Nanobody substitutions against a Myxococcota serine protease

The target is a serine protease from Myxococcota, possibly a single domain of it: MYDPVCGCDGQTYSNACVAASHGVSVASEGACVPVAQEGESCGGFVAGPPPVCAEGLYCSYAIDDVCGFADAPGTCLQKPEFCTKEYSPVCGCDGYTYGNACEAAAGGTSVLHKGKCRPN

The starting nanobody (VHH), numbered sequentially like the target, is: QVKLQESGGGLVQPGGSLRLSCASSVPISSLLAMGWYRQAPGKQRELVAGIIFTGLIEYADSVKGRFTISRDDAKNTVFLQMNSLTTEDTAVYYCNAKKYSGGNIYYYWGQGTQVTVSS

Predicted complex (target, then binder):
């Protein structure tokens, strides 16, 4: 059965049993995911798993890309260290409401739309 | 981990209809988006339809007017109603979920279900 894992050696194996046959422990479920640096593309529809941003960065999308749900790529950016207190609420790609776009970015998310997220 | 299970594929004559279902192991309200992709032999996997958690929908141009994506949050299920099928629609159809977590977007895939449109 094809149920890929990422080995501790950084290699993708077709399943945990195959990794074990090579003497490699499983680092994570799923194929190994490429890591993108600041300014590089993240997400998007690529041949393998979409890249994720290195530690300390987040995958930022332009608002017209709608959080990349239709496969537009984002860009890895640093989270801001501080933000103004301006109240201009936005809904983040994570489904949480933030007081402004800078606060969303500081929380590691792009803006899905202006205004608060719709409550459930 | 998000686990996805497709059903509803099969053999159908041109002009026919099929309805695909995809059940999620997590509440679909907790995901950024769900959708359907397809891959015909010798071709790259392509987006067919996607729906974001706010209800915004995207369709491939080749299926607009013939296919309808919908979701049922209570059942944690996304559907693809496929009408007016042609041989060009023959492919393996994959359910996809996108989760935005920890500043990144993660893709999850089902195992695929075969749709064959043939006389």
């Amino acid at each position: 059965m094809y149920d890929p894992v990422c080995g501790c050696d950084g290699q993708t194996y077709s399943n945990a049993c195959v990794a074990a046959s090579h003497g490699v422990s499983v680092a994570s479920e799923g194929a190994c995911v490429p890591v993108a640096q600041e300014g590089e593309s993240c997400g998007g529809f690529v041949a393998g798993p979409p890249p994720v941003c290195a530690e300390g960065l987040y995958c930022s999308y332009a608002i017209d890309d709608v959080c990349g749900f239709a496969d537009a790529p984002g860009t890895c950016l640093q989270k801001p260290e501080f933000c103004t207190k301006e109240y201009s609420p936005v809904c983040g790609c994570d489904g949480y409401t933030y007081g402004n776009a800078c606060e969303a970015a500081a929380g590691g998310t792009s803006v899905l739309h202006k205004g608060k997220c719709r409550p459930n | 981990q998000v686990k996805l299970q497709e059903s509803g594929g099969g053999l159908v004559q041109p002009g026919g209809s099929l309805r695909l279902s995809c059940a999620s192991s997590v509440p679909i309200s907790s995901l950024l988006a769900m959708g359907w992709y397809r891959q015909a032999p010798g071709k790259q996997r392509e987006l067919v339809a996607g729906i974001i958690f706010t209800g915004l929908i995207e369709y491939a141009d080749s299926v607009k007017g013939r296919f309808t994506i919908s979701r049922d949050d209570a059942k944690n299920t996304v559907f693809l109603q496929m009408n007016s099928l042609t041989t060009e629609d023959t492919a393996v159809y994959y359910c996809n979920a996108k989760k935005y977590s920890g500043g990144n977007i993660y893709y999850y895939w089902g195992q695929g279900t075969q749709v064959t449109v043939s006389s």

All structures here are modelled, and the effects on binding are predicted from them rather than measured.

The first design makes S29F, L32Y, Y100F and N104Q in the starting nanobody, which is the template until a better design replaces it. This binder is predicted to bind far more weakly. In the template, Leu32 rests on target Cys67, while Tyr100 and Asn104 hydrogen-bond to the target backbone at Cys59 and Cys53, respectively. Binder Ser29 has no stable contact. The variant cannot be placed reliably, so the responsible substitution is unknown.

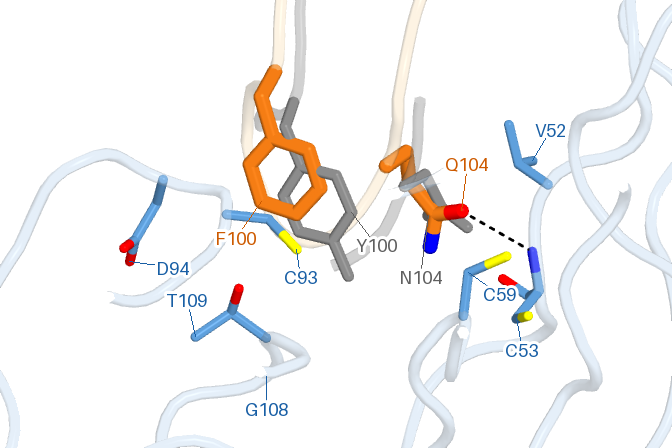
Y100F and N104Q near target Val52, Cys53, Cys59 and Asp94, with old side chains gray, new ones orange and target residues blue. Throughout, dashed lines are the polar contacts of just the one model drawn; only those that persist from model to model count as bonds in the text.

After F53G, Y100F, G103A and Y106N, the predicted affinity is much lower. These remove the binder rings that meet target Gly95, Leu112 and Val52, take the hydroxyl off Tyr100, and add a methyl group where binder Gly103 pairs with the backbone of target Cys59. No dependable model of the complex emerges to distinguish their effects.

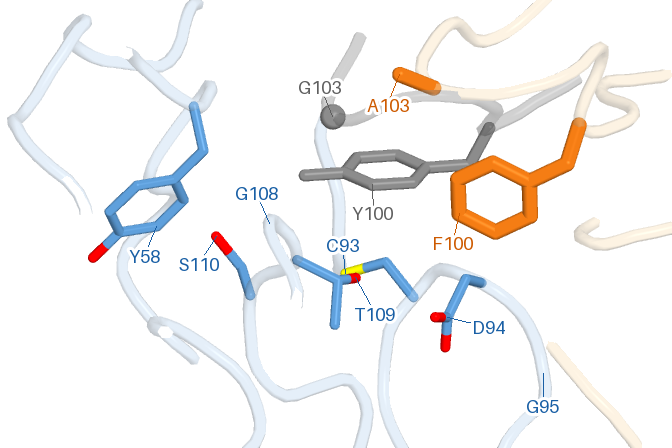
Y100F and G103A near target Tyr58, Cys93, Asp94 and Thr109.

The single substitution G103L is classed as strongly affinity-reducing in the prediction. In the template, Gly103 of CDR3 forms a backbone-to-backbone hydrogen bond with target Cys59. The leucine variant has no convincing bound position. One inference is that this close approach suits glycine's small size or backbone freedom.

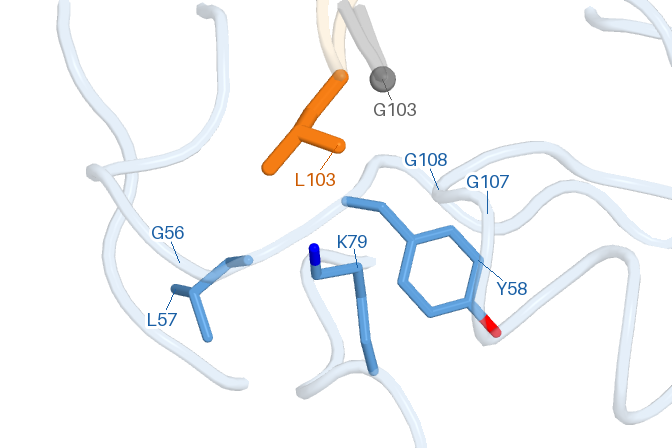
G103L near target Leu57, Tyr58, Lys79 and Gly108.

The next design carries I52M in CDR2, and is predicted to bind more strongly than the template. Binder Ile52 touches target Phe69, whereas methionine keeps that contact and also reaches target Val66, Cys67 and Leu112. Its longer, unbranched side chain probably fits this hydrophobic patch better. I52M enters the template.

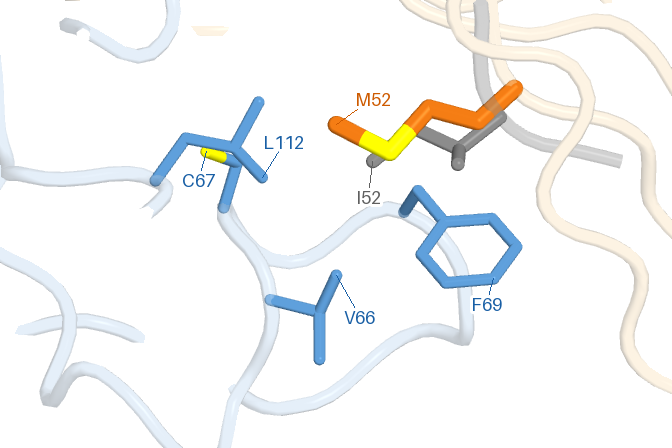
I52M among target Val66, Cys67, Phe69 and Leu112.

With G103Y and Y107H, the computed affinity falls sharply. Binder Tyr103 preserves the backbone bond to target Cys59 and adds packing against target Tyr58 and Gly108. Further along CDR3, His107 stays against target Pro50 but loses tyrosine's contact with target Phe45 and its hydrogen bond to Asp71. Those losses may matter, as may a cost of replacing glycine, but the two are not separated.

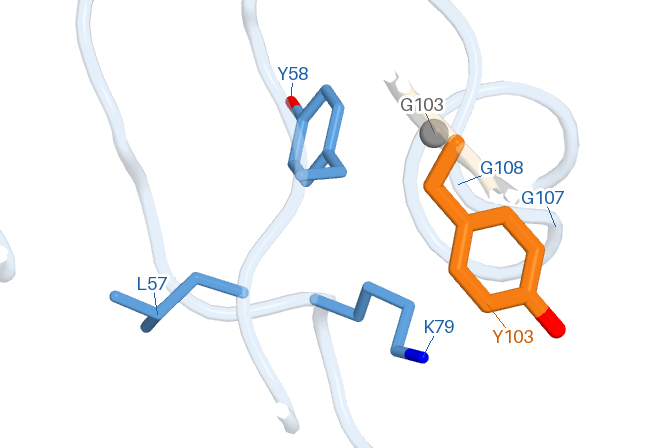
G103Y near target Leu57, Tyr58 and Gly108.

The combination L56F, K98E, G103F and Y107N is predicted to be strongly affinity-reducing. In the template, Leu56 and Lys98 lie against target Phe69, and target Asp71 receives a salt bridge from Lys98 and a hydrogen bond from Tyr107. Glutamate at binder position 98 would bring a like charge toward that aspartate. Repulsion is plausible, although the variant's placement is too uncertain to show it.

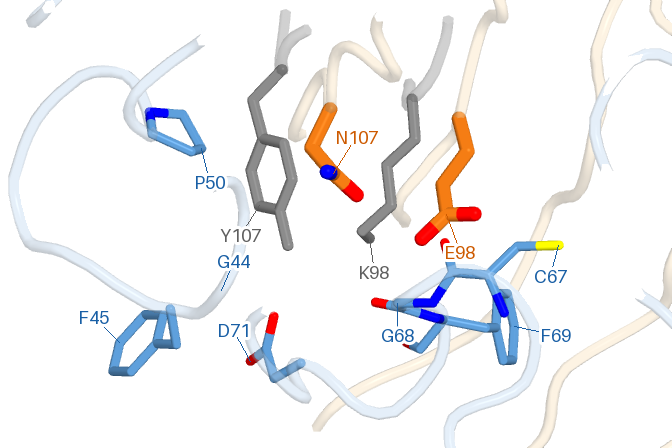
K98E and Y107N near target Phe45, Pro50, Phe69 and Asp71.

A design with K98V and Y107T is evaluated next. It is expected to bind far more weakly than the template. Valine cannot form lysine's salt bridge to target Asp71, and threonine is probably too short to span target Phe45, Pro50 and Asp71 as tyrosine does. This reasoning rests on the template's contacts, because the new complex is not reliably modelled.

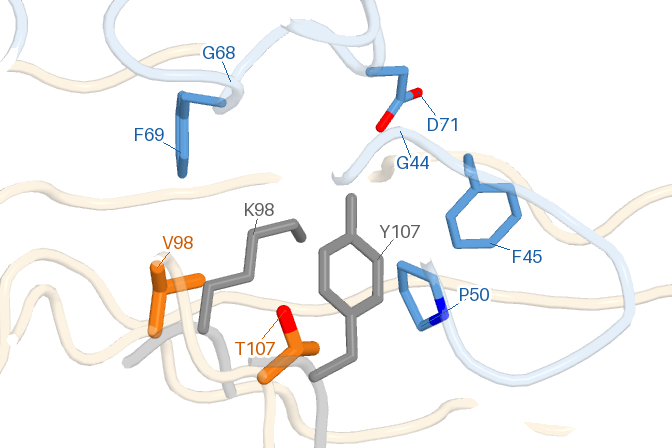
K98V and Y107T near target Phe45, Pro50, Phe69 and Asp71.

After F53H, Y100S, I105L and Y106D, the modelled affinity is much lower. Binder Ser100 touches target Asp94 but lacks tyrosine's hydrogen bonds to target Gly108 and Thr109. Binder Asp106 lets go of target Val52, and binder His53 and Leu105 only graze the surface. The loss of aromatic packing may outweigh a new contact between binder Leu32 and target Cys93.

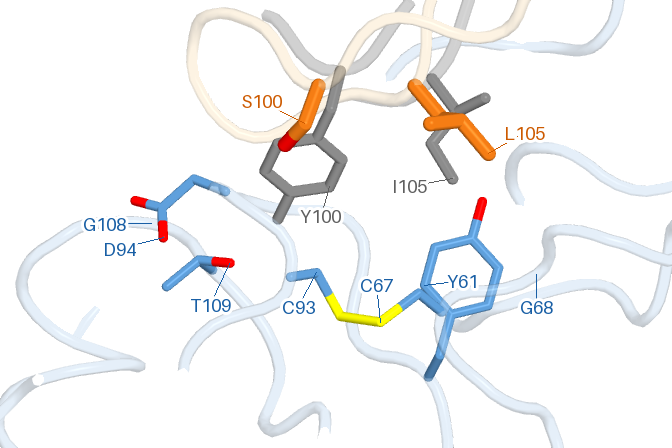
Y100S and I105L near target Tyr61, Cys67, Asp94 and Thr109.

The set T54V, Y100S, I105F and Y107S also falls in the strongly affinity-reducing class by prediction. Template residues Thr54 and Ile105 make only glancing contact, while Tyr100 and Tyr107 each supply packing and hydrogen bonding. Shortening both tyrosines is a likely cost, but there is no trustworthy bound structure to check.

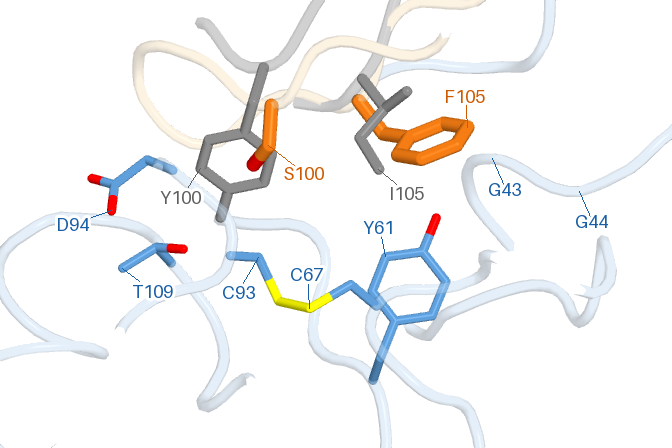
Y100S and I105F near target Tyr61, Cys67, Cys93 and Asp94.

The next binder combines L32V, G50Y, F53W and Y107P, and is predicted to bind much more weakly than the template. Its Trp53 gains contacts with target Cys91, Leu112 and Asn120, but its Pro107 loses target Phe45 and Asp71. Binder positions 32, 56 and 58 all leave target Phe69, which binder Tyr50 now touches. The added bulk may be rearranging the interface at the expense of existing contacts.

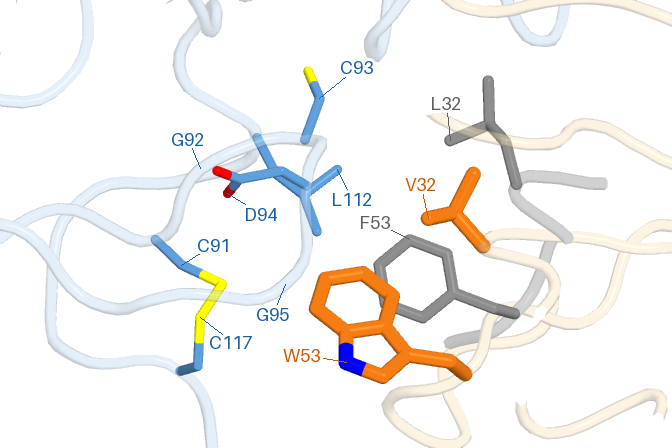
F53W and L32V near target Cys91, Asp94, Gly95 and Leu112.

Following F53Y, E58A, I105S and Y107E, the expected affinity is far lower. Binder Glu107 puts a negative charge beside target Asp71, where tyrosine offered a hydrogen bond, and binder Lys98 loses its bond to the backbone of target Phe69. Binder Tyr53 shifts from target Gly95 to Leu112, and binder Ala58 gives up target Ala70. Charge repulsion is a reasonable suspect among these changes.

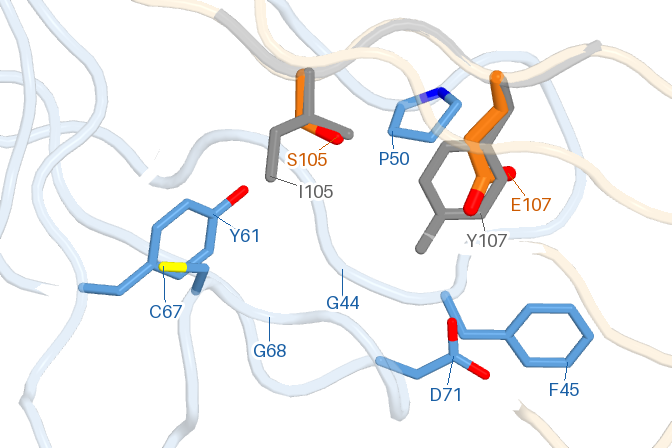
Y107E and I105S near target Phe45, Pro50, Tyr61 and Asp71.

The CDR3 pair Y100H and I105V is predicted to be affinity-enhancing. Binder His100 keeps the packing against target Cys93, Asp94 and Thr109, though tyrosine's hydrogen bonds disappear. Binder Val105 settles against target Tyr61, which isoleucine only brushed. Slightly smaller side chains may let the loop seat better, but neither can be credited alone. Both join I52M in the template.

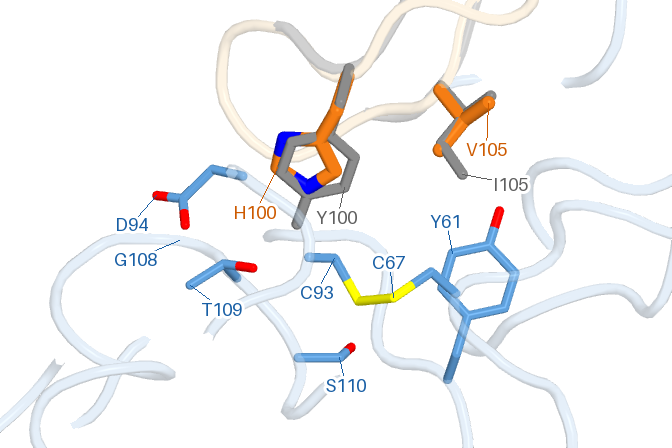
Y100H and I105V near target Tyr61, Cys93, Asp94 and Thr109.

Evaluated alone, E58N in CDR2 gives a binder predicted to bind about as strongly as the template. Asparagine lies against target Phe69 and Ala70 just as glutamate does, suggesting that the charge is dispensable. Binder Leu47 loses target Ala70, and binder Lys98 its hydrogen bond to the target Phe69 backbone, with little apparent net cost. The template is unchanged.

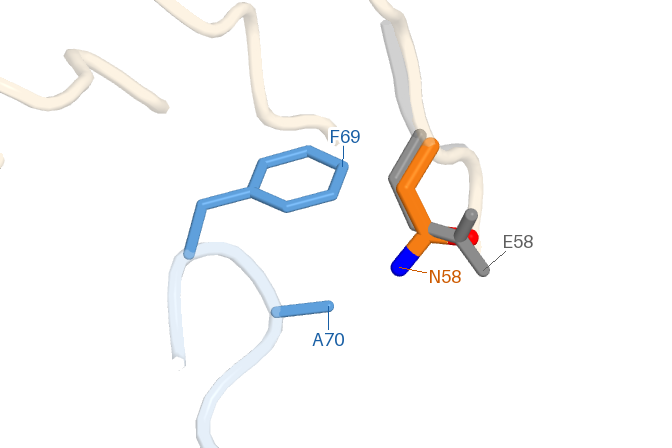
E58N beside target Phe69 and Ala70.

After G103F and N104A, the predicted affinity drops steeply. Binder Phe103 merely skims the surface and lacks the backbone bond to target Cys59. Binder Ala104 still touches target Val52 but loses asparagine's hydrogen bond to the backbone of target Cys53. Together they appear to loosen CDR3 from the target's main chain.

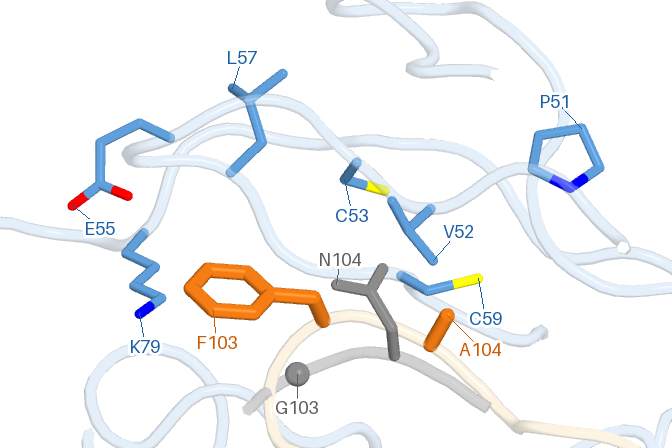
G103F and N104A near target Val52, Cys53, Leu57 and Cys59.

The pair V105T and Y107R is classed as roughly affinity-neutral in the prediction. Binder Thr105 replaces packing against target Tyr61 with a hydrogen bond. Binder Arg107 loses the bond to target Asp71, but keeps target Pro50 and bonds to the backbone of target Val46, Ala47 and Gly48, which may compensate. Binder His100 also moves from target Asp94 and Thr109 toward Cys67. Neither substitution is kept.

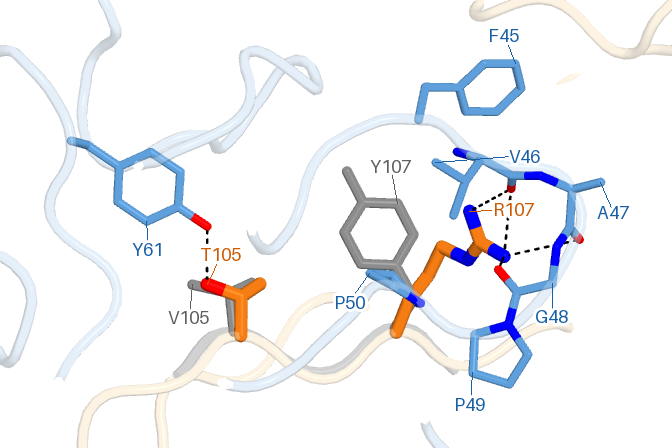
Y107R and V105T near target Val46, Ala47, Gly48, Pro50 and Tyr61.

The next design carries L32F, A33S, E58N and K99L, and is predicted to bind more strongly than the template. In CDR1, Phe32 retains target Cys67 and adds Phe69, a plausible gain in aromatic packing. Binder Ser33 and Asn58 remain against target Phe69, while binder Leu99, like the lysine before it, has no lasting contact. Binder His100 gains target Tyr61 and Cys67, including a bond to the Cys67 backbone, although binder Leu47, Met52 and Lys98 lose some packing. The contributions are not separated here, and all four substitutions enter the template.

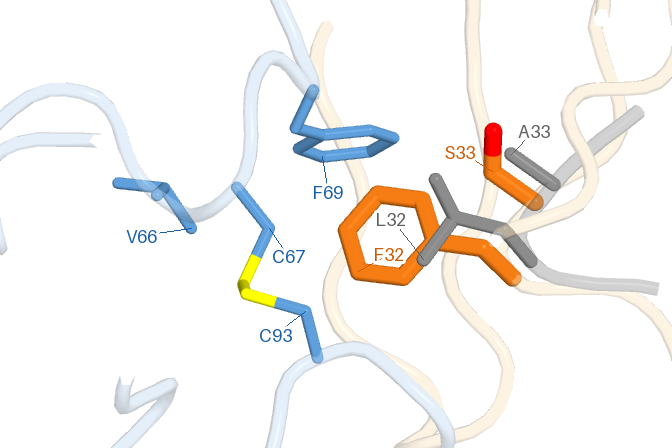
L32F and A33S near target Val66, Cys67, Phe69 and Cys93.

With Y107N alone, the computed affinity is lower. Binder Tyr107 lies against target Gly44, Phe45 and Pro50 and hydrogen-bonds to target Asp71, whereas asparagine scarcely reaches Pro50. A polar group on a short side chain seems insufficient here, presumably because the position needs length and packing surface too.

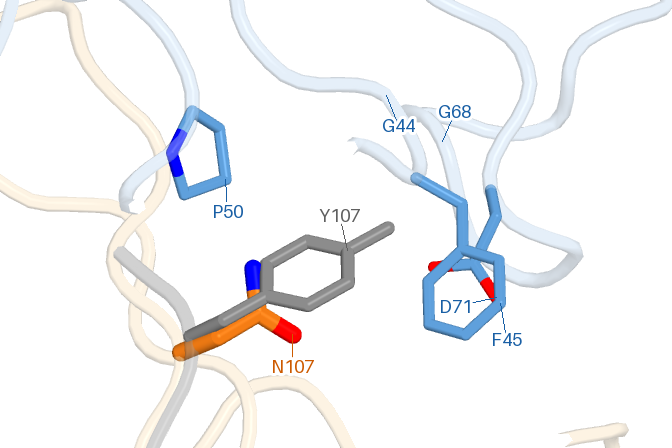
Y107N near target Gly44, Phe45, Pro50 and Asp71.

The pair F32L and V105I, which restores two starting residues, is predicted to be affinity-reducing. Binder Leu32 keeps target Cys67 but loses Phe69, and binder Ile105 still meets target Tyr61. Elsewhere, binder Met52 and Phe53 leave target Leu112, and binder His100 leaves target Tyr61. This suggests that Phe32, Val105 or both help seat other binder residues, and the template retains them.

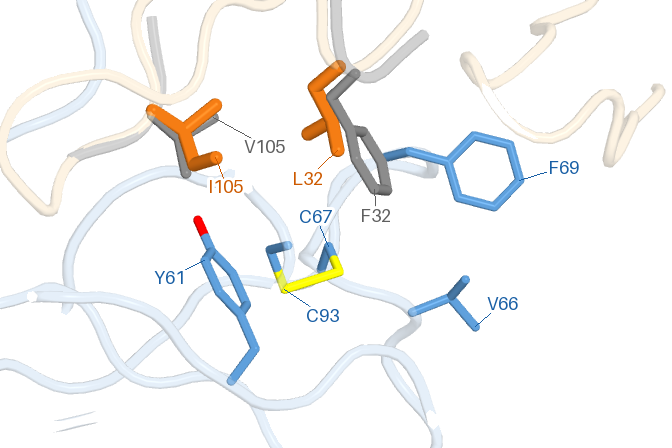
F32L and V105I near target Tyr61, Cys67 and Phe69.

The best design overall carries L32F, A33S, I52M, E58N, K99L, Y100H and I105V. It is predicted to bind far more strongly than the starting nanobody, and its interface is modelled with confidence.

Its sequence is: QVKLQESGGGLVQPGGSLRLSCASSVPISSLFSMGWYRQAPGKQRELVAGIMFTGLINYADSVKGRFTISRDDAKNTVFLQMNSLTTEDTAVYYCNAKLHSGGNVYYYWGQGTQVTVSS

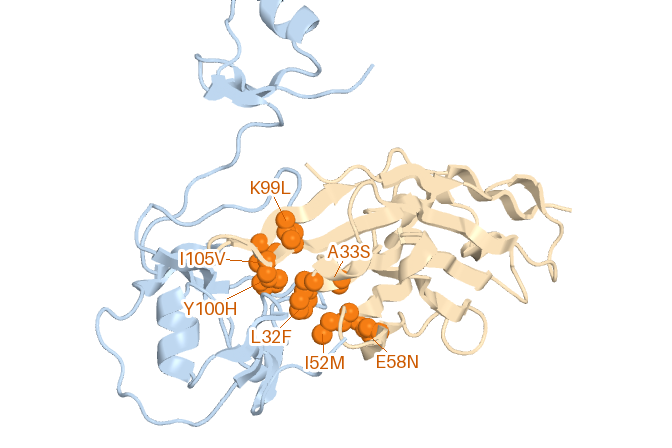
The whole final complex, with the target pale blue, the binder pale orange and the side chains that differ from the start as orange spheres.

The predictions favor a binder that surrounds target Phe69 and the nearby Cys67 and Leu112 with hydrophobic side chains. Flexible methionine at binder position 52 is the one gain isolated by a single substitution. Binder Phe32, Phe53 and Leu56 complete the patch, with serine accepted at 33 and either glutamate or asparagine at 58.

Around target Asp71 and Phe45, they favor a positive charge at binder Lys98 and tyrosines that both pack and hydrogen-bond at 37 and 107. Framework Tyr37, Arg45 and Trp109 all contact target Phe45, though none is varied. Arginine is tolerated at binder position 107 alongside Thr105, so a long hydrogen-bond donor may be the underlying need.

In the rest of CDR3, they favor Gly103 and Asn104 for bonding to the target backbone at Cys59 and Cys53, His100 with compact Val105 beside target Tyr61, and Tyr106 against target Val52. They argue most directly against leucine at binder position 103 and asparagine at 107. On the less direct evidence of combined substitutions, they also disfavor other replacements of binder Gly103, serine at 100, other short side chains at 107, loss of Lys98, and acidic residues facing target Asp71.